Designing a minibinder against myelin P2 protein-like

The target was the myelin P2 protein-like sequence from Amphiura filiformis.

Target sequence: MDKFCGKYSLEKSENFDEFMKALGVNIALRKIAQFNKSQMTISQEGDHITFFSESSFKNFKVTFKLGEDFSDTSPDGRKVINNMYLEDGKLIQKEKPAPGESGKEVTYVRDIDANGDLVVVCTVEDITCKRFFKKI

Starting binder, 68 residues: GLSPEEPEELFDQFRELIEKAADSGNLESIINIMDKIAEAYKDDPEVSERLLEILRRARKELKPKYYE

The predicted pose of the binder on its target:
């Protein structure tokens, strides 16, 4: 986890609109998200990890333990269950609809590149999106 | 690209977003993002002019009416 801790600024995204469209995100929210500038802070205290996202559109904060399911609401309002774990030095997030909710399962794979920057690979069905965050 | 039906959905959803942002106190930030979206559609007047009208109305909610 240590390599992930830090503050990052969203620099660019690839295929983000198609990814959000596959999740059923409405048109207005997709446009907002495409033009939204955000920062992500990843921190750890003991076995608790916190993701803190700050932007002009919405701030959100989640605290979790590796390997334990937790309930959350996605930025677009989907009620979900998440589980995050480390695999081969990558932080894997498995997101599924909460009980009684409809929707698709999403996988996020986070890694730190050679420059110390955060790369997030987002997958739903056969659609892949990449989001690039510069460490600040 | 929008389909022929999507512009009306887009406009309705932006109006709803602005109403929610007014309640949350983030209206100015949402308006600034929407300005960038409207600029991206400047070559499509049917879309850009409608977005700019929505933004003009939203800006009046940020300022006292007697300044208008």
């Amino acid at each position: 986890m240590d390599k992930f801790c830090g503050k990052y600024s969203l620099e660019k995204s690839e295929n983000f609109d198609e990814f959000m469209k596959a999740l059923g995100v409405n048109i207005a929210l997709r446009k907002i998200a495409q033009f939204n500038k955000s920062q992500m802070t990843i921190s750890q205290e003991g076995d608790h990890i916190t993701f803190f996202s700050e932007s002009s559109f919405k701030n959100f904060k989640v605290t979790f333990k590796l390997g334990e399911d937790f309930s959350d609401t996605s930025p677009d309002g989907r009620k979900v269950i998440n589980n995050m774990y480390l695999e081969d030095g990558k932080l894997i997030q498995k997101e599924k609809p909460a009980p009684g909710e409809s929707g698709k399962e999403v996988t996020y794979v986070r890694d730190i590149d050679a420059n110390g920057d955060l790369v997030v690979v987002c997958t739903v069905e056969d659609i892949t999106c990449k989001r690039f965050f510069k460490k600040i | 690209g929008l389909s022929p039906e999507e512009p009306e959905e887009l406009f309705d959803q932006f109006r709803e977003l602005i109403e929610k942002a007014a309640d949350s106190g983030n209206l100015e930030s949402i308006i600034n993002i929407m300005d960038k979206i409207a600029e991206a559609y400047k070559d499509d007047p049917e879309v850009s002019e409608r977005l700019l009208e929505i933004l003009r109305r939203a800006r009046k909610e940020l300022k006292p009416k007697y300044y208008e």

All structures and outcomes here were computed predictions, and none was checked by experiment.

1. The first round made the binder changes L2K/I33V. L2 had grazed target I27, while I33, on helix 2, had rested against target I32, F35 and F57. The variant scored below the starting design and was dropped. It could not be placed reliably on the target, perhaps because the shorter valine underfilled that hydrophobic patch.

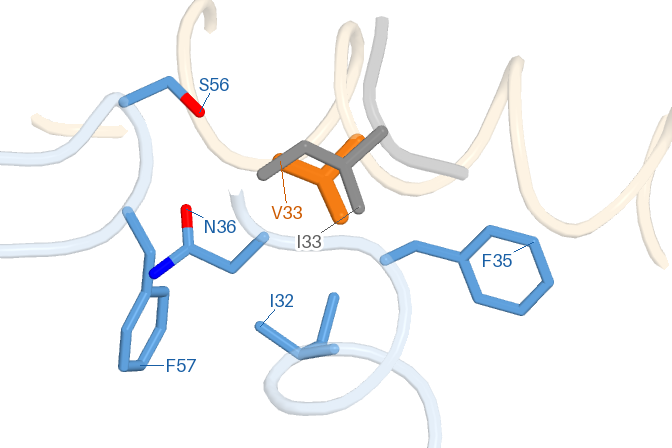
I33V beside target I32, F35 and F57, with the old side chain in gray, the new one in orange and target residues in blue. Dashes in these pictures mark polar contacts in a single prediction; the text follows the consensus of the predictions, so the two can differ.

2. E9A/L10G/I33Y/I37S altered two helices. E9 and L10 had touched target I27, L10 also reaching A28, while I33 and I37 had shared target I32 and F35. The result was a far poorer predicted binder, with no dependable pose. Glycine and serine probably removed hydrophobic packing, and tyrosine may have been too bulky.

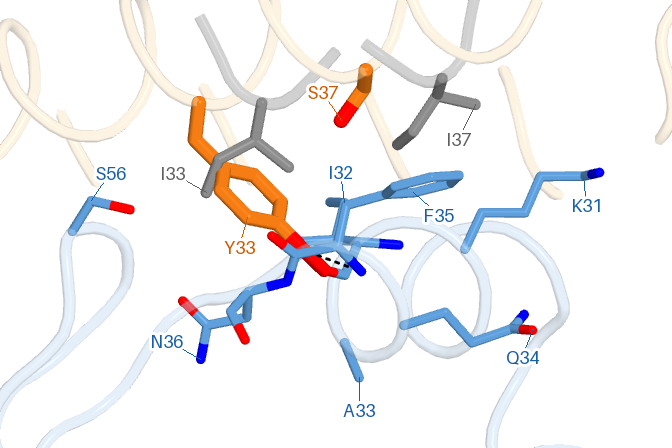
I33Y and I37S near target K31, I32 and F35.

3. A21E/E68Q changed a helix 1 residue and the final residue, neither in steady contact with the target. This design scored above the start and became the parent sequence. E21 formed a salt bridge with target K58 while Q68 stayed uninvolved, so the new charge pair likely explained the gain, although binder F14 lost contact with target I32.

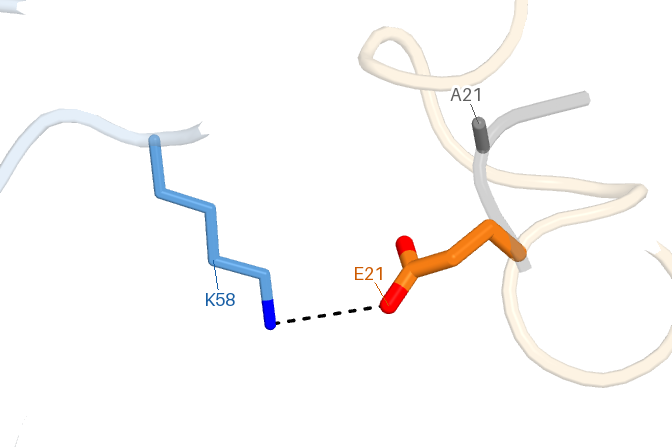
A21E with target K58.

4. In D12S/N26S, binder D12 had lacked a steady partner, and binder N26, on helix 2, had brushed target F57 and K58. The variant scored about level with the parent sequence, which was retained. S26 settled against target K58, without evident net benefit.

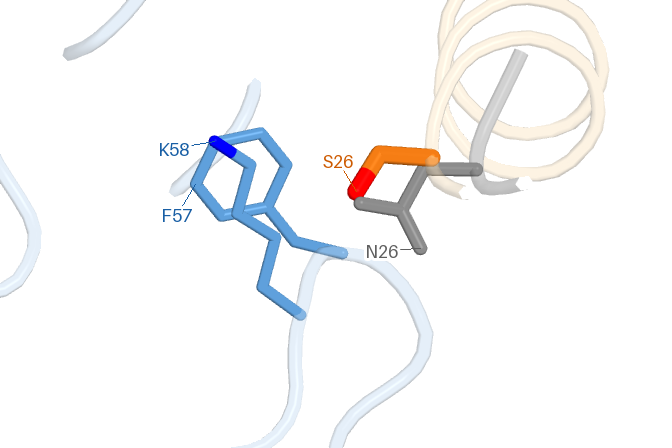
Binder N26S beside target F57 and K58.

5. E21D/I33Q replaced the glutamate paired with target K58 and the isoleucine lying against target I32, S56 and F57. It scored far below the parent sequence, and no convincing complex emerged. Aspartate kept the charge but may have lacked the reach, while glutamine put a polar amide against a largely nonpolar surface.

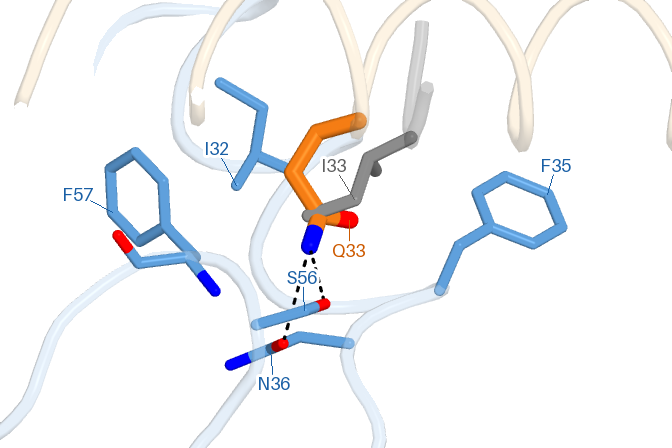
I33Q among target I32, F35, S56 and F57.

6. E21I/I33S revisited the same salt bridge and hydrophobic contact. This too was a much poorer predicted binder, and its placement was uncertain. Isoleucine could not pair with a lysine's charge, and serine offered little nonpolar surface, so either change could have been responsible.

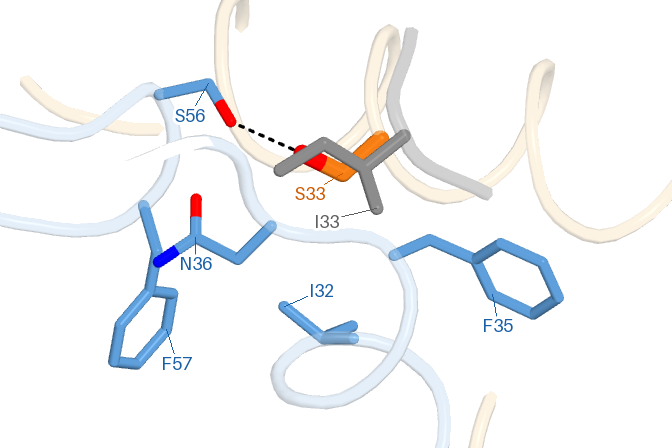
I33S among target I32, F35, S56 and F57.

7. Next came I30L/E49R. I30, on helix 2, had touched target F57, whereas E49, on helix 3, had made no steady contact. The pair gave a better predicted binder and was carried forward. L30 reached both target I32 and F57, binder F14 regained target I32, and binder E21 and N26 closed onto target F57. Leucine's different branching plausibly let the surfaces fit more snugly, though E49R may have contributed.

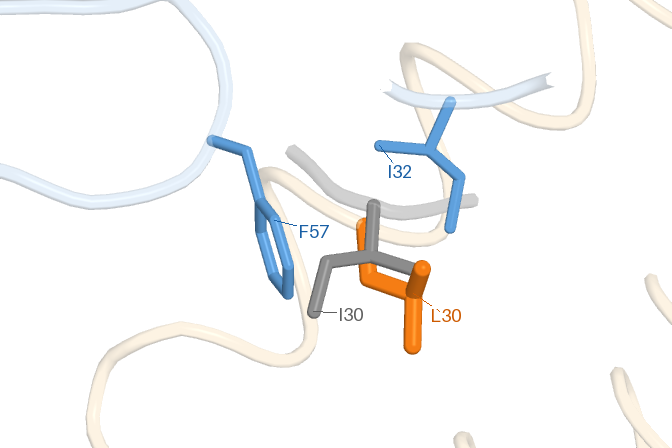
I30L with target I32 and F57.

8. G1F/E6L/E9R/E21K replaced residues that had grazed target K31 (G1), met target I27 (E9 and, lightly, E6), and engaged target F57 and K58 (E21). The design fell far below the parent sequence and had no reliable pose. Lysine at position 21 probably turned attraction to target K58 into repulsion, but the other changes could also have mattered.

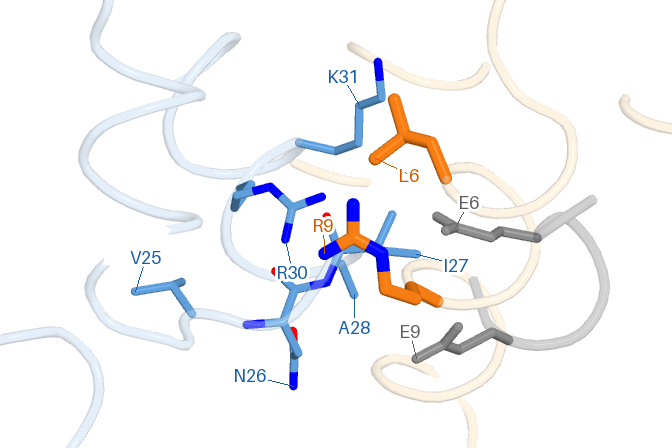
E6L and E9R near target I27, R30 and K31, with the variant laid onto the earlier design's pose.

9. In E6F/E9F/L10Q/L30A, the three helix 1 residues had lain around target I27, with L10 also on target A28, and L30 had spanned target I32 and F57. A far poorer predicted binder resulted, without a settled position on the target. Trading two interface leucines for a polar and a very small residue likely cost more than the phenylalanines could supply.

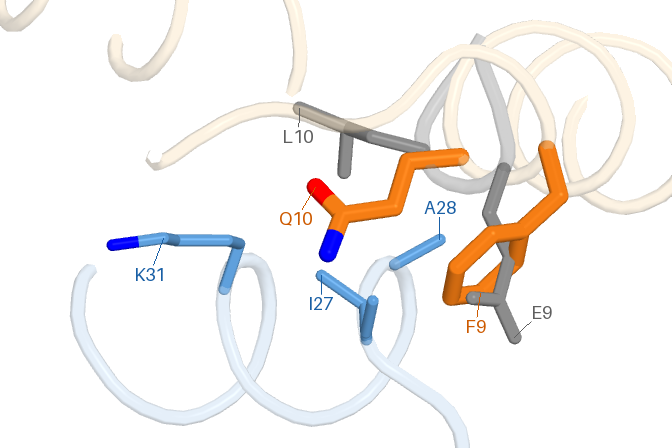
L10Q and E9F near target I27, A28 and K31, with the variant overlaid on the earlier design's pose.

10. E5R/N26S changed binder E5, which had no steady contact, and binder N26, which by now leaned on target F57 and K58. The variant scored far below the parent sequence. The binder shifted, and S26 only skimmed those two residues. Since N26S had been tolerated in round 4, the charge reversal or the altered parent sequence may have mattered, but the contacts did not settle which.

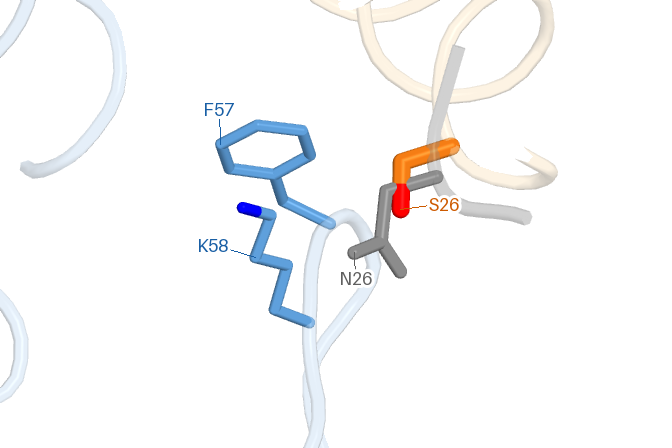
Binder N26S with target F57 and K58.

11. E8Q/F14L/N26V/D35E involved two interface residues, F14 on target A28 and I32 and binder N26 on target F57 and K58. It was a poorer predicted binder than the parent sequence. L14 kept only target A28, and V26 only target F57. Binder E21 lost its salt bridge, and binder L17 left target L29. New contacts, including a salt bridge from binder E6 to target R30, apparently did not compensate.

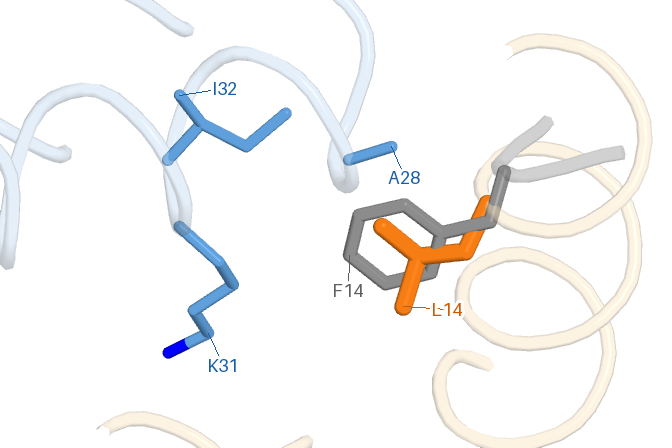
F14L beside target A28, K31 and I32.

12. Before L2Q/L10K/E21K/L30M, L2 had grazed target K31, L10 had covered target I27 and A28, E21 had paired with target K58, and L30 had touched target I32 and F57. The combination scored far below the parent sequence and yielded no trustworthy complex. Both lysines were plausible causes, one bringing charge to a hydrophobic contact and the other facing a like charge.

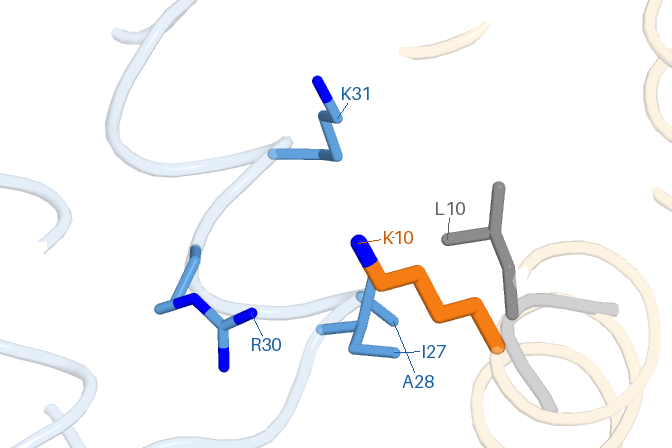
L10K near target I27, A28, R30 and K31, with the variant laid onto the earlier design's pose.

13. P7K/E8Q/N26S/S29G changed two helix 1 residues without steady contacts and two helix 2 residues on target F57, binder N26 also touching target K58. Scoring above the parent sequence, this design replaced it. S26 kept both neighbours and added a hydrogen bond to the backbone of target F57. Binder I33 exchanged target S56 for N36, and binder L17 loosened from target L29. G29 made only faint contact, but losing its side chain may have let S26 approach more closely.

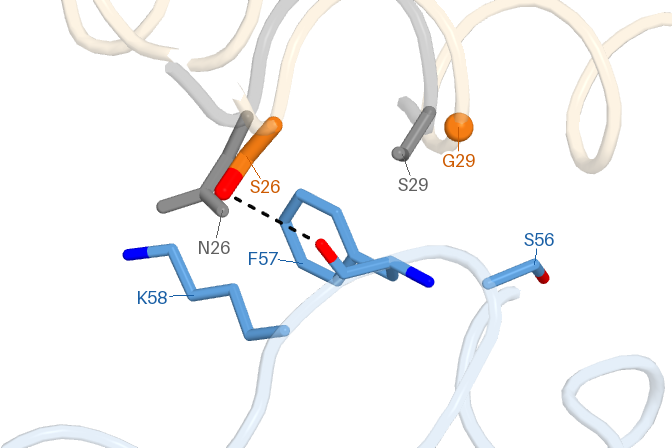
Binder N26S and S29G beside target S56, F57 and K58.

14. L10M/L17I varied two helix 1 leucines. L10 had sat on target I27 and A28, and L17 had only brushed target L29, I32 and F57. The outcome was a better predicted binder, and both changes were kept. M10 held the same partners, I17 nestled against target A28, L29 and I32, and binder L2 engaged target I27. Fuller hydrophobic packing was the likely reason, though neither change was tested alone.

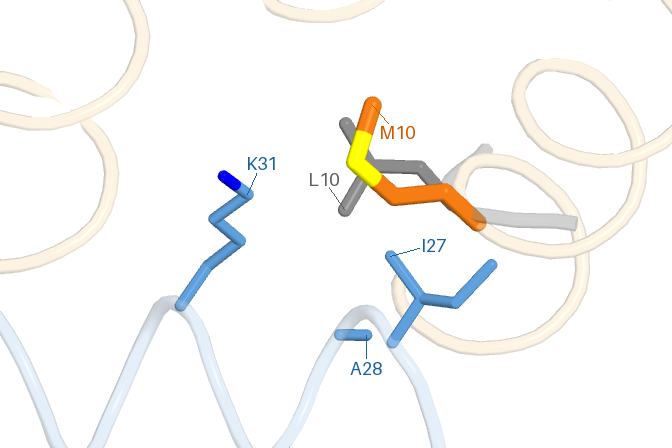
L10M beside target I27, A28 and K31.

15. E6S/G29A altered E6, which had rested on target I27, and G29, which had skimmed target S56 and F57. The variant scored far below the parent sequence. It adopted a different pose, with S6 grazing target F35 and A29 lacking steady contact. The added methyl group may have crowded a close approach, or the shorter serine may have released target I27.

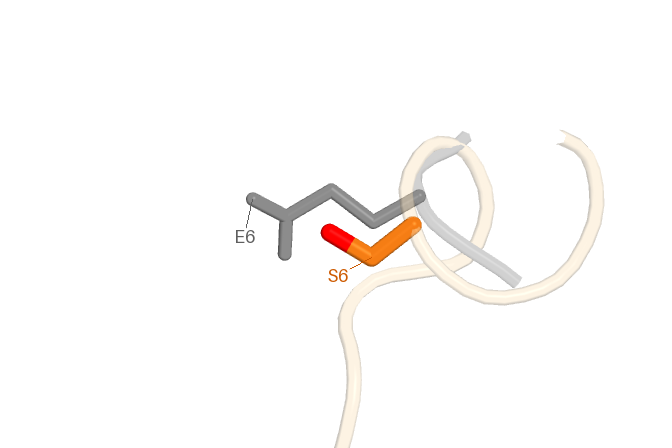
E6S, with the old binder laid onto the new pose and no target residue near enough to draw.

16. K20A/M34I changed one residue in each of the first two helices, neither steadily touching the target. Predicted binding was essentially unchanged, and the parent sequence stayed. The new side chains also lacked steady contacts, which probably explained the indifference.

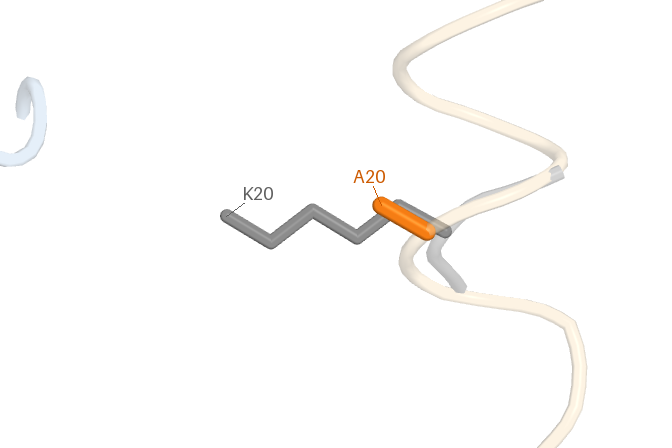
K20A, with no target residue close enough to show.

17. M10L/S24P restored leucine where methionine had met target I27 and A28, and replaced a loop serine that had no steady contact. It scored below the parent sequence. L10 kept both partners, but packing was lost between binder L2, E21 and S26 and target I27, F57 and K58, respectively. P24 made no steady contact, yet it may have distorted the loop, and leucine may have fitted less well.

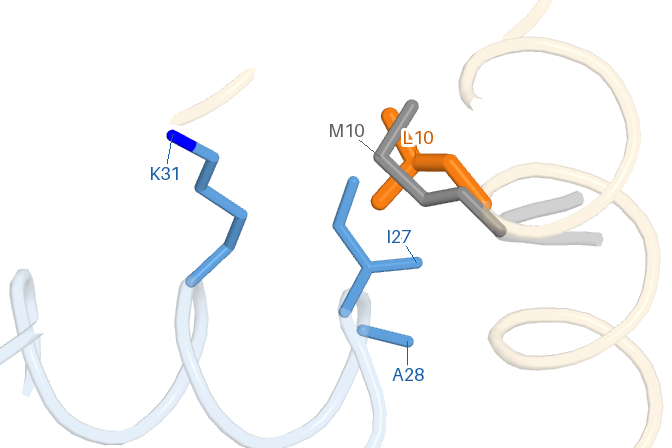
M10L beside target I27, A28 and K31.

The best design came from round 14 and was a far better predicted binder than the start, with a confidently modelled interface. It carried P7K/E8Q/L10M/L17I/A21E/N26S/S29G/I30L/E49R/E68Q.

Final sequence: GLSPEEKQEMFDQFREIIEKEADSGSLEGLINIMDKIAEAYKDDPEVSRRLLEILRRARKELKPKYYQ

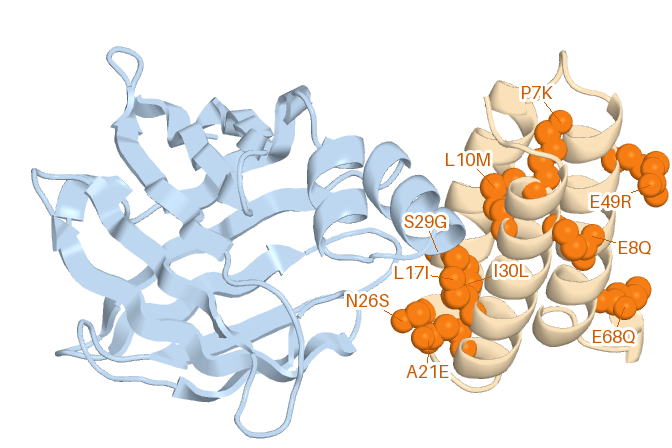
The final complex, with the target in pale blue, the binder in pale orange and side chains that differ from the start as orange spheres.

The predictions favored a hydrophobic face spread over two binder helices. On helix 1, M10, F14 and I17 covered target I27, A28, L29 and I32, with binder L2 and E6 also flanking target I27. On helix 2, aliphatic L30, I33, I37 and A40 covered target I32, F35 and F57. Polar contacts bordered this face: binder E21 paired with target K58, binder Q13 and S26 hydrogen-bonded to the target backbone, and binder Y41 hydrogen-bonded to target K31. Serine at 26 was part of a gain only alongside glycine at 29.

The predictions disfavored designs that replaced binder I33 or E21, shrank F14, put glycine or a polar residue at position 10, or paired serine at 6 with alanine at 29. Because changes always came in groups, these cautions applied most firmly to the combinations tried.